# Editing a nanobody against NrdI

The target was NrdI, the class Ib ribonucleoside-diphosphate reductase assembly flavoprotein from Bacillales.

Target sequence: MIAFASRTGNVRYIVSRLRLPAIEIEEDLMLAESFLLFTYTDGLGEIPAKVKLFLERNGKLCRGVIVSGNSNFGHNVFGGAGDAIARQLKVPLVRKIDLRGFPEDYEVIHDYYEQCFRKEHIG

Starting nanobody, numbered sequentially along the chain: QLQLVESGGGLVQAGGSMRLSCAASGFIGPYVMGWHRQAPGKQRELVAKIIEDNPYYDDSVKGRFTISRDNTKNTVYLQMNSLKVEDTAVYYCAALAVDGYYVRYYWGQGTQVTVSS

In silico complex, binder last:
């Protein structure tokens, strides 16, 4: 499952194009299954407060982090919160995506998702 | 020191067989391994990949090519049977793996496969 947060619609656009199971994050959301986190960051590389609260509740179920941002705010801050979250949760940073991304971004996400969750669909 | 080392390419007659090998080293366990190919003047295209123990094939090679993995060696193989002149290309090993904290595809240098009529 992809648990996502979107502000300007870029993350929501990417999630719709991935055609994978997904749920939009609300701070009270409790999950019963493993997920990939897909969050936006602001121009300073920070994640939304609702995502931080969601991770306090669900972080142990996270299997990887995908972040989107706008590289026009500078490469020094682009996706930096994603690095920090992935390290804190001890999971891989799957992708840093600029706006709506490129075809390789979608391929990496889809293949990593399949690696993480495919056997959960067999049983 | 993340490396993909391909071997097994060369010249083969149409209808023949060839086996490619690719060993991955320096990775914290590749998540996906596979093969892409690029013919002259064409874009690189997926040939086959294996995710855990499940293979996936491009339609152009189904029934002729078999991908397999040796889990103890981080090595993937491509058995190519019933080769056609259209299979002539540079074959690239690919691995989706973790490097530090990042997940990304890594590529070998490629090995030439030439199918003569």
């Amino acid at each position: 499952m992809i648990a996502f947060a979107s502000r300007t619609g870029n993350v929501r656009y990417i999630v719709s194009r991935l055609r994978l199971p997904a749920i939009e994050i609300e701070e009270d959301l409790m999950l019963a299954e493993s997920f990939l986190l897909f969050t936006y960051t602001d121009g300073l590389g920070e994640i939304p407060a609702k995502v931080k609260l969601f991770l306090e509740r669900n972080g142990k179920l996270c299997r990887g982090v995908i972040v989107s941002g706008n590289s026009n705010f500078g490469h020094n801050v682009f996706g930096g919160a994603g690095d920090a979250i992935a390290r804190q949760l001890k999971v891989p940073l799957v992708r840093k995506i600029d706006l709506r991304g490129f075809p390789e971004d979608y391929e990496v996400i889809h293949d990593y998702y399949e690696q993480c969750f495919r056997k959960e669909h067999i049983g | 020191q993340l490396q993909l080392v391909e071997s097994g390419g060369g010249l083969v007659q149409a209808g023949g067989s060839m086996r490619l090998s690719c060993a991955a080293s320096g990775f914290i366990g590749p998540y996906v391994m596979g093969w892409h190919r690029q013919a002259p003047g064409k874009q690189r295209e997926l040939v086959a990949k294996i995710i855990e123990d499940n293979p996936y094939y491009d339609d152009s090679v189904k029934g002729r090519f078999t991908i397999s993995r040796d889990n103890t060696k981080n090595t993937v193989y491509l058995q190519m049977n019933s080769l056609k002149v259209e299979d002539t290309a540079v074959y690239y090993c690919a691995a989706l793996a973790v490097d530090g904290y990042y997940v990304r595809y890594y590529w070998g240098q490629g090995t030439q496969v030439t199918v003569s009529s």

All structures and binding outcomes here were predicted, with no affinity measurements behind them.

## p.Glu52Leu + p.Leu96Val

This pair brought a large predicted loss against the template, meaning the best design so far, initially the starting nanobody. In CDR2, Glu52 had only grazed target Gln115 and Lys119, whereas Leu96 in CDR3 had rested against target Val108, Asp111 and Tyr112. The shorter valine may have left a gap, but no reliable pose emerged and neither edit was tested alone.

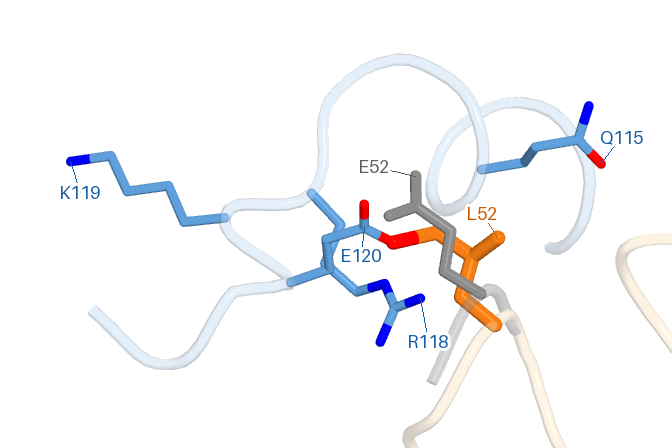
The p.Glu52Leu edit, old side chain gray and new orange, with target Gln115, Arg118, Lys119 and Glu120 in blue. Each close-up shows one of several predicted models, with close polar atoms joined by dashes; some don't hold up in repeat predictions, and the text doesn't count them.

## p.Tyr31Lys + p.Leu96Asp + p.Val98Thr

With these edits, the nanobody was expected to be a much weaker binder. Tyr31 in CDR1 had covered target Tyr112 and Gln115, and Val98 in CDR3 had touched target Pro92. The new pose was uncertain, but charges at binder positions 31 and 96 plausibly suited the nonpolar surface around target Tyr112 poorly.

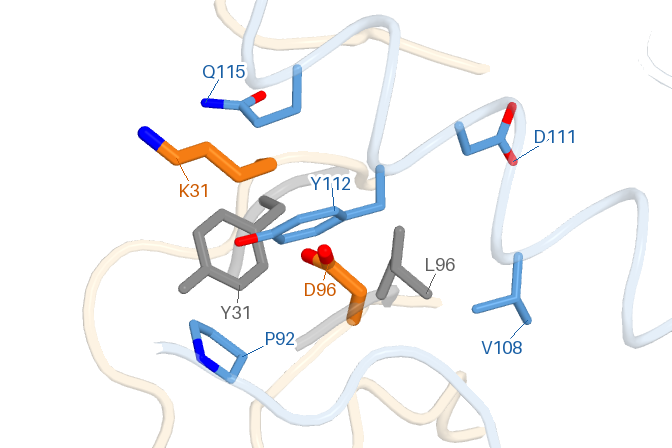
The p.Tyr31Lys + p.Leu96Asp edits on the template's pose, near target Val108, Asp111 and Tyr112.

## p.Asn54Asp + p.Leu96Tyr + p.Val103Tyr

This combination underperformed in silico and could not be placed confidently. In CDR2, Asn54 had hydrogen-bonded to target Arg118. In CDR3, Val103 had nestled among target Pro92, Val94 and Tyr112, pairing its backbone with target Leu93. The bulky tyrosines may have crowded this region.

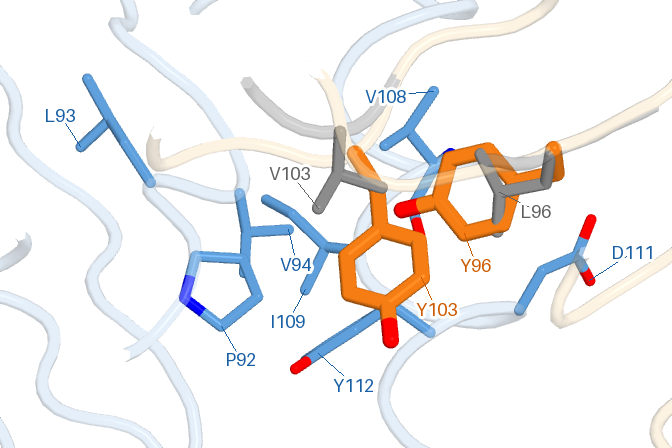
The p.Leu96Tyr + p.Val103Tyr edits on the template's pose, near target Val94, Val108 and Tyr112.

## p.Lys49Arg

Arginine at CDR2 position 49 gave a predicted loss. Lys49 had formed a salt bridge with Asp111 on a target helix. Arginine kept the charge yet yielded no dependable pose, suggesting that side-chain shape also mattered.

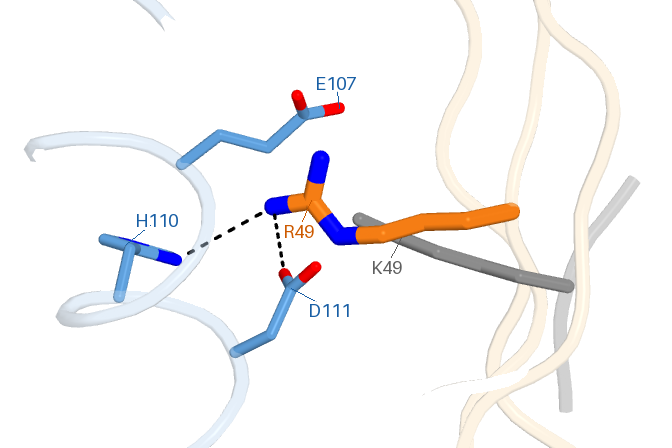
The p.Lys49Arg edit beside target Glu107, His110 and Asp111.

## p.Lys49His

Histidine at the same position underperformed heavily in silico, leaving the pose unresolved. Shorter than lysine and mostly neutral, it probably could not replace the salt bridge to target Asp111.

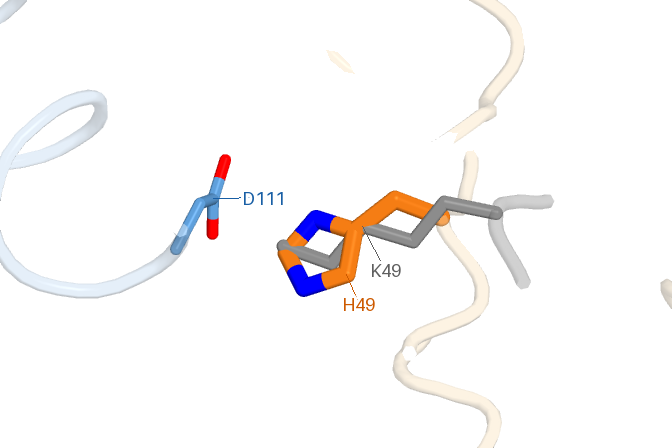
The p.Lys49His edit beside target Asp111.

## p.Lys49His + p.Ile51Val

This pair was expected to make a weaker binder than the template. Ile51 in CDR2 had lain against target Glu114 and Gln115. The loss was milder than with histidine alone, but without a trustworthy pose the difference went unexplained.

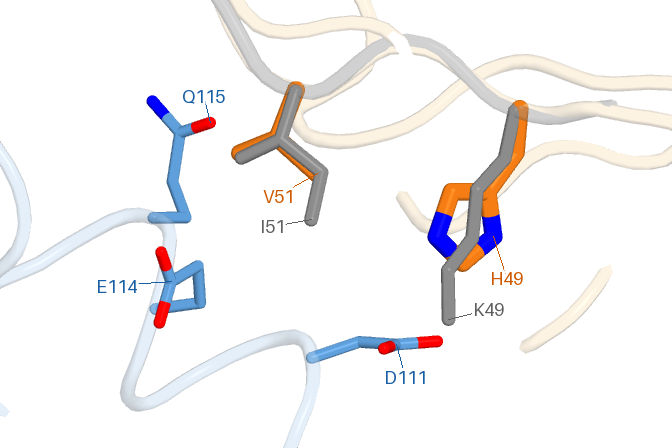
The p.Lys49His + p.Ile51Val edits on the template's pose, near target Asp111, Glu114 and Gln115.

## p.Ile51Leu

Leucine at position 51 performed about level with the template in silico and was not kept. It preserved contact with target Glu114 and Gln115 and reached Arg118. Perhaps offsetting this, binder Tyr31 lost its packing against target Tyr112, and binder Asn54 its hydrogen bond to Arg118.

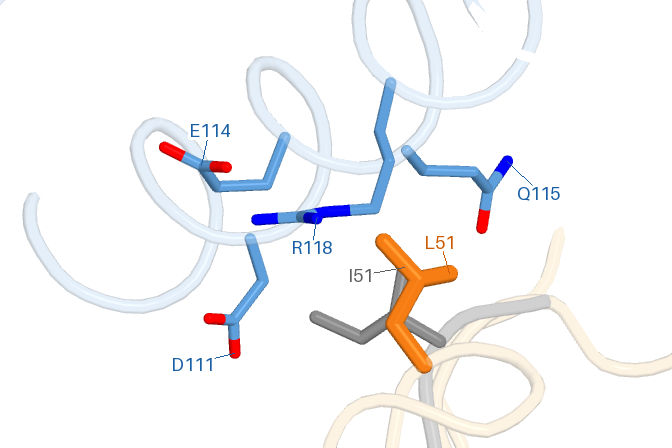
The p.Ile51Leu edit among target Asp111, Glu114, Gln115 and Arg118.

## p.Tyr31Gln + p.Val103Tyr + p.Tyr105Ser

A large predicted loss followed these edits. Tyr105 in CDR3 had lain across target Glu107 and Val108 and hydrogen-bonded to Asp111. Removing aromatic rings from the helix contact or adding bulk at binder position 103 could each have hurt; the pose was too uncertain to tell.

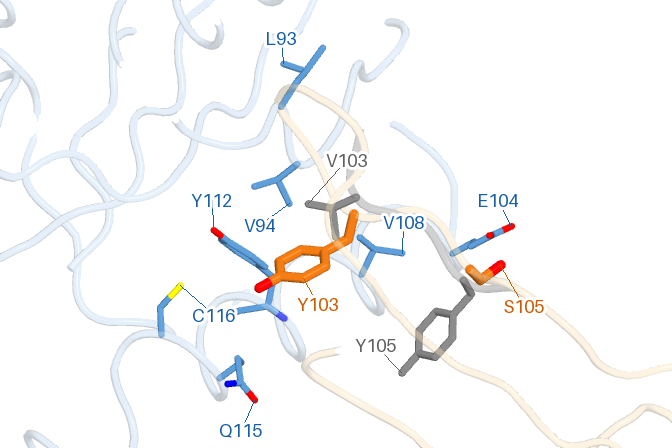
The p.Val103Tyr + p.Tyr105Ser edits on the template's pose, near target Val94, Val108 and Tyr112.

## p.Tyr31Ile + p.Ile51Leu + p.Tyr101Arg

Together these edits underperformed in silico, with no reliable pose. Tyr101 in CDR3 had leaned on and hydrogen-bonded to target Arg87, while its backbone paired with target Leu93. An arginine there may have been repelled by Arg87, although its effect was not isolated.

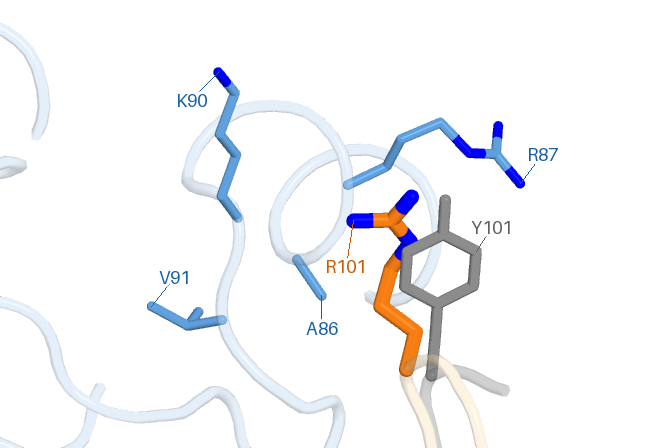
The p.Tyr101Arg edit near target Ala86, Arg87, Lys90 and Val91.

## p.Val32Ser + p.Ile51Leu + p.Tyr102Arg

This design was expected to be a weaker binder. Val32 in CDR1 had only brushed target Asp111, while Tyr102 in CDR3 had hydrogen-bonded to target Asp83 and touched Leu93. Arginine can pair with aspartate, but no convincing pose supported that here, and the cause remained unclear.

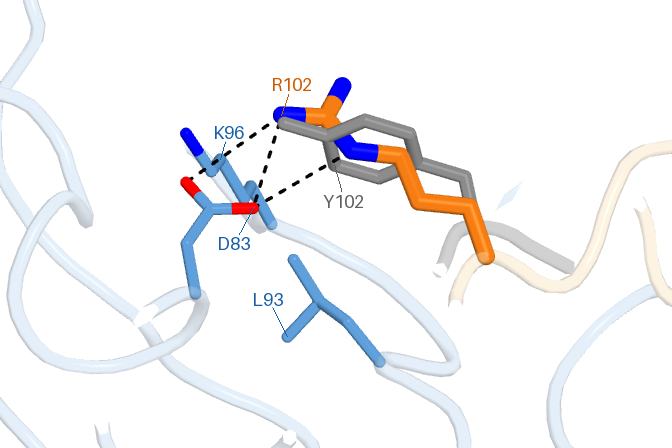
The p.Tyr102Arg edit near target Asp83, Leu93 and Lys96.

## p.Tyr105Asn

Asparagine at position 105 produced a predicted loss and an uncertain pose. It could still form hydrogen bonds, but probably lacked the ring's reach across target Glu107 and Val108.

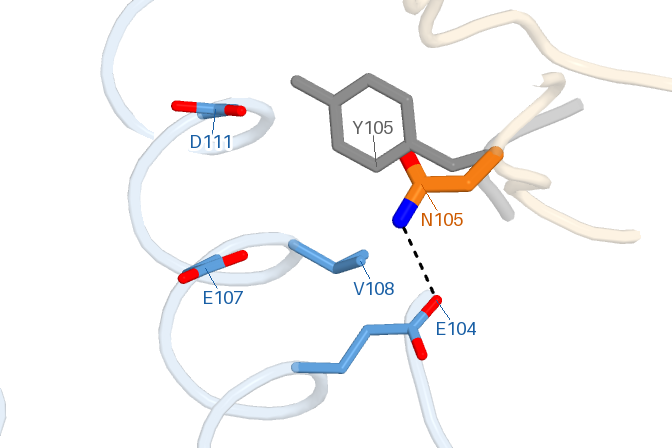
The p.Tyr105Asn edit beside target Glu104, Glu107, Val108 and Asp111.

## p.Tyr105Ala

Trimming Tyr105 to alanine caused a large predicted loss. No pose was dependable, but a methyl group offers little surface and no hydrogen bond, so both size and polarity likely mattered along the target helix.

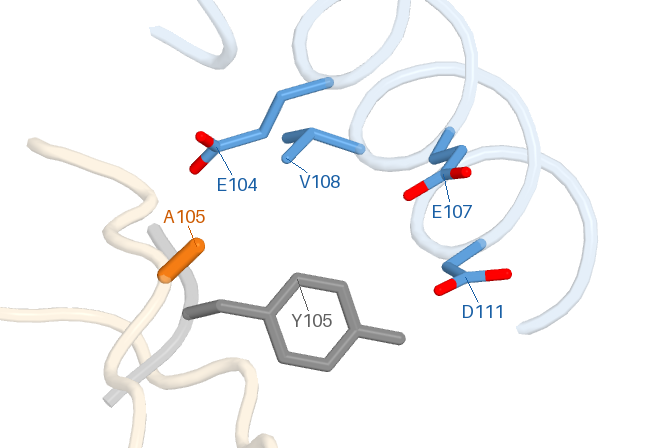
The p.Tyr105Ala edit beside target Glu104, Glu107, Val108 and Asp111.

## p.Val98Thr

Threonine at position 98 outperformed the template in silico and was carried forward. Val98 had touched target Pro92, whereas Thr98 held no lasting target contact, so the contacts did not explain the gain. A similarly shaped but more polar residue may have tolerated solvent better.

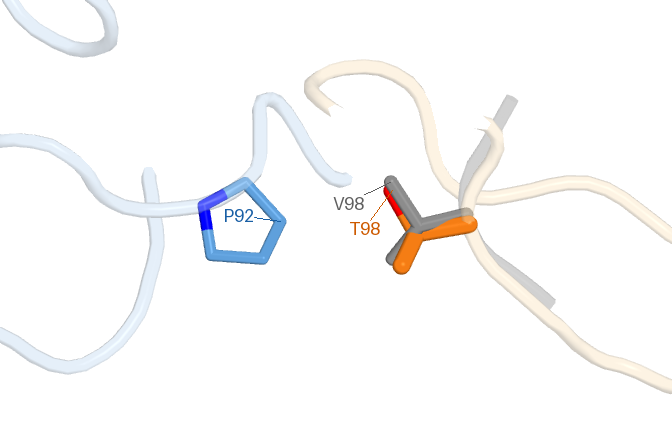
The p.Val98Thr edit beside target Pro92.

## p.Tyr31Ile

Against the new template, isoleucine at position 31 gave a predicted loss. Like tyrosine, it met target Tyr112 and Gln115, and binder Val32 gained contact with target Asp111. However, binder Leu96 lost its packing against target Asp111 and Tyr112, as did binder Val103 against target Pro92, suggesting a less snug CDR3.

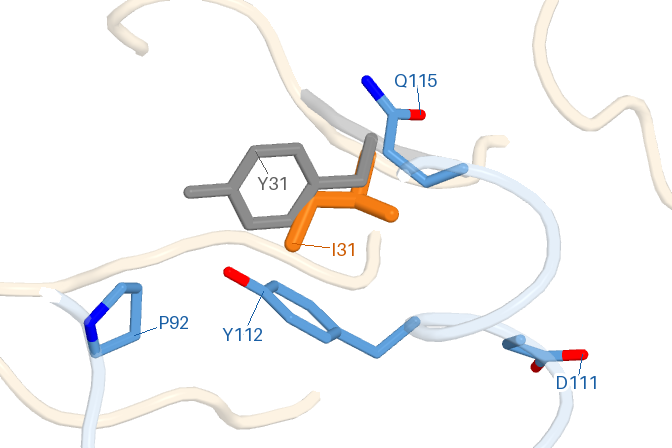
The p.Tyr31Ile edit near target Pro92, Asp111, Tyr112 and Gln115.

## p.Asn54Gly

Glycine at position 54 was expected to weaken binding. In this template Asn54 only skimmed target Arg118, and glycine made no persistent contact. Binder Glu52 gained a salt bridge to target Lys119, and binder Asp53 a hydrogen bond to that lysine's backbone. These apparently did not compensate for a more flexible loop, or for binder Tyr56 losing its hydrogen bond and packing with target Glu114.

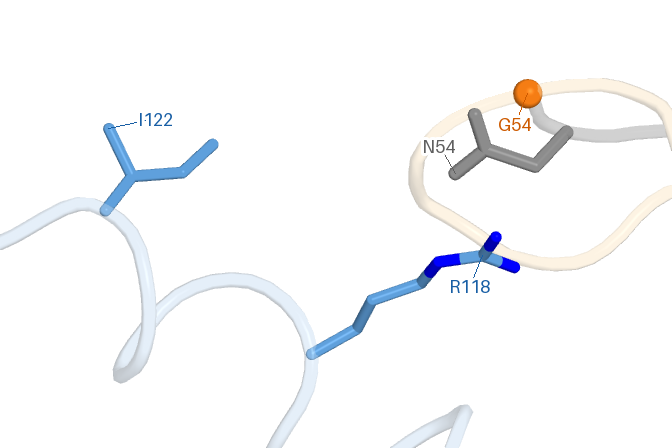
The p.Asn54Gly edit near target Arg118 and Ile122.

## p.Ile51Leu with Thr98 in place

This time leucine underperformed in silico. Ile51 now contacted target Asp111, Glu114 and Gln115; leucine gave up Asp111, and binder Tyr56 no longer rested against Glu114. The edit had been neutral earlier, so its effect seemed to depend on the template.

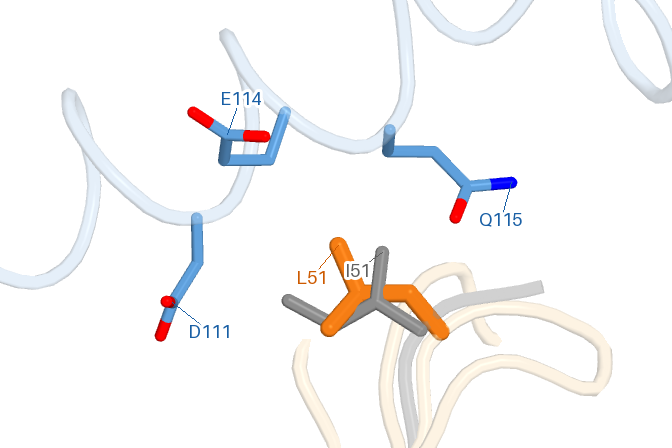
The p.Ile51Leu edit beside target Asp111, Glu114 and Gln115.

## p.Glu52Val + p.Tyr102Val

These valines brought a predicted gain and entered the template. Val52 settled against target Gln115, which glutamate had only grazed. Val102 gave up tyrosine's hydrogen bond to target Asp83 and scarcely reached Leu93. Elsewhere, binder Lys49 gained a salt bridge to target Glu107, while binder Val103 lost its packing against target Pro92. Closer contact along the helix may have outweighed the losses, but neither edit could be credited alone.

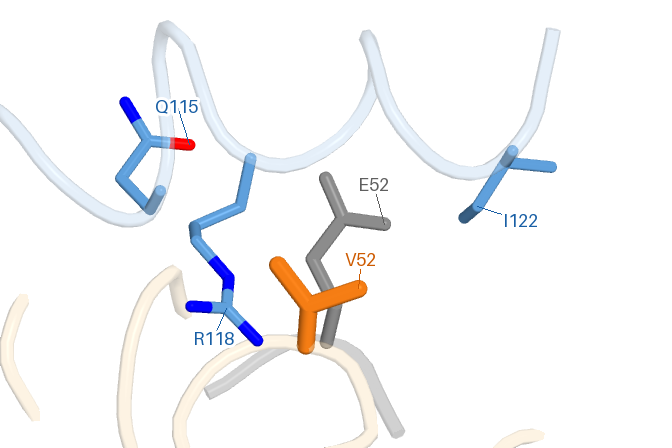
The p.Glu52Val edit near target Gln115, Arg118 and Ile122.

## p.Tyr31Ile + p.Val32Ser + p.Tyr101Gly

This design was expected to be a stronger binder and became the template. Ile31 reached target Asp111 as well as Tyr112 and Gln115, and Ser32 added a hydrogen bond to Asp111, which valine could only touch. Gly101 shed tyrosine's side-chain contacts with target Asp83, Ala86, Arg87 and Leu93 but kept the backbone pairing with Leu93.

Binder Lys49, Leu96 and Tyr105 gained packing against target Asp111, Val108 and Glu104, respectively. Binder Ile51 and Leu96 lost packing against target Gln115 and Tyr112, respectively, and Tyr105 lost its hydrogen bond to Asp111. Because p.Tyr31Ile alone had underperformed, its companions or the changed template probably made the difference.

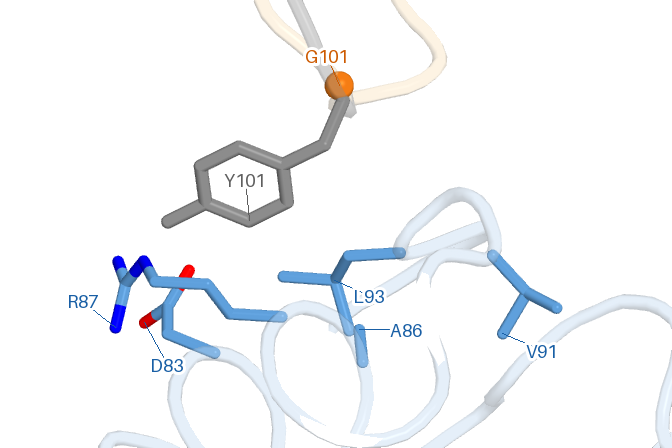
The p.Tyr101Gly edit near target Asp83, Ala86, Arg87, Val91 and Leu93.

## The resulting nanobody

The best design overall carried p.Tyr31Ile + p.Val32Ser + p.Glu52Val + p.Val98Thr + p.Tyr101Gly + p.Tyr102Val. It far outperformed the starting nanobody in silico, although its interface was predicted with only moderate confidence.

Final sequence: QLQLVESGGGLVQAGGSMRLSCAASGFIGPISMGWHRQAPGKQRELVAKIIVDNPYYDDSVKGRFTISRDNTKNTVYLQMNSLKVEDTAVYYCAALATDGGVVRYYWGQGTQVTVSS

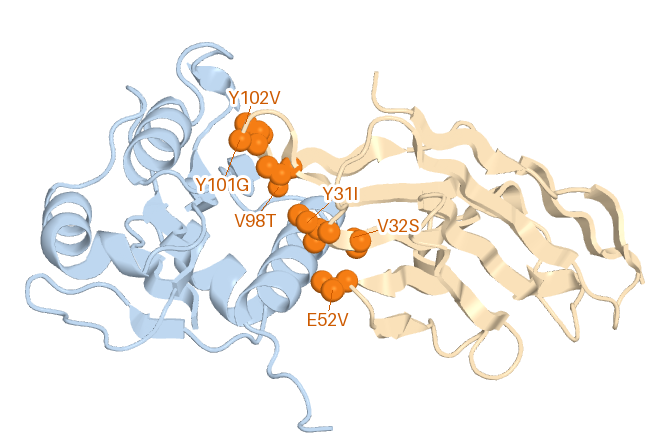
The final complex, with the target pale blue, the binder pale orange and the edited side chains as orange spheres.

## What NrdI wants from a binder

The predictions favored polar partners for the target's acidic helix: binder Lys49 and Ser32 for Asp111, Tyr56 for Glu114, Tyr105 and framework His36 for Glu107, and framework Trp107 for Glu104. Binder Asn54 hydrogen-bonded to target Arg118 just beyond.

Aliphatic side chains at binder positions 31, 51, 52, 96 and 103 supplied packing along the helix. At the target's loop, binder Thr98 touched Pro92 in the final model, and positions 101 and 103 paired with Leu93 through their backbones. The tyrosines at 101 and 102 were dispensable in the retained combinations.

The predictions disfavored replacing binder Lys49, shrinking Tyr105 or placing glycine at 54, and leucine at 51 offered no benefit. Less certainly, since these edits came only in groups, they also disfavored changing Leu96, or placing lysine or glutamine at 31, arginine at 101 or 102, or tyrosine at 103.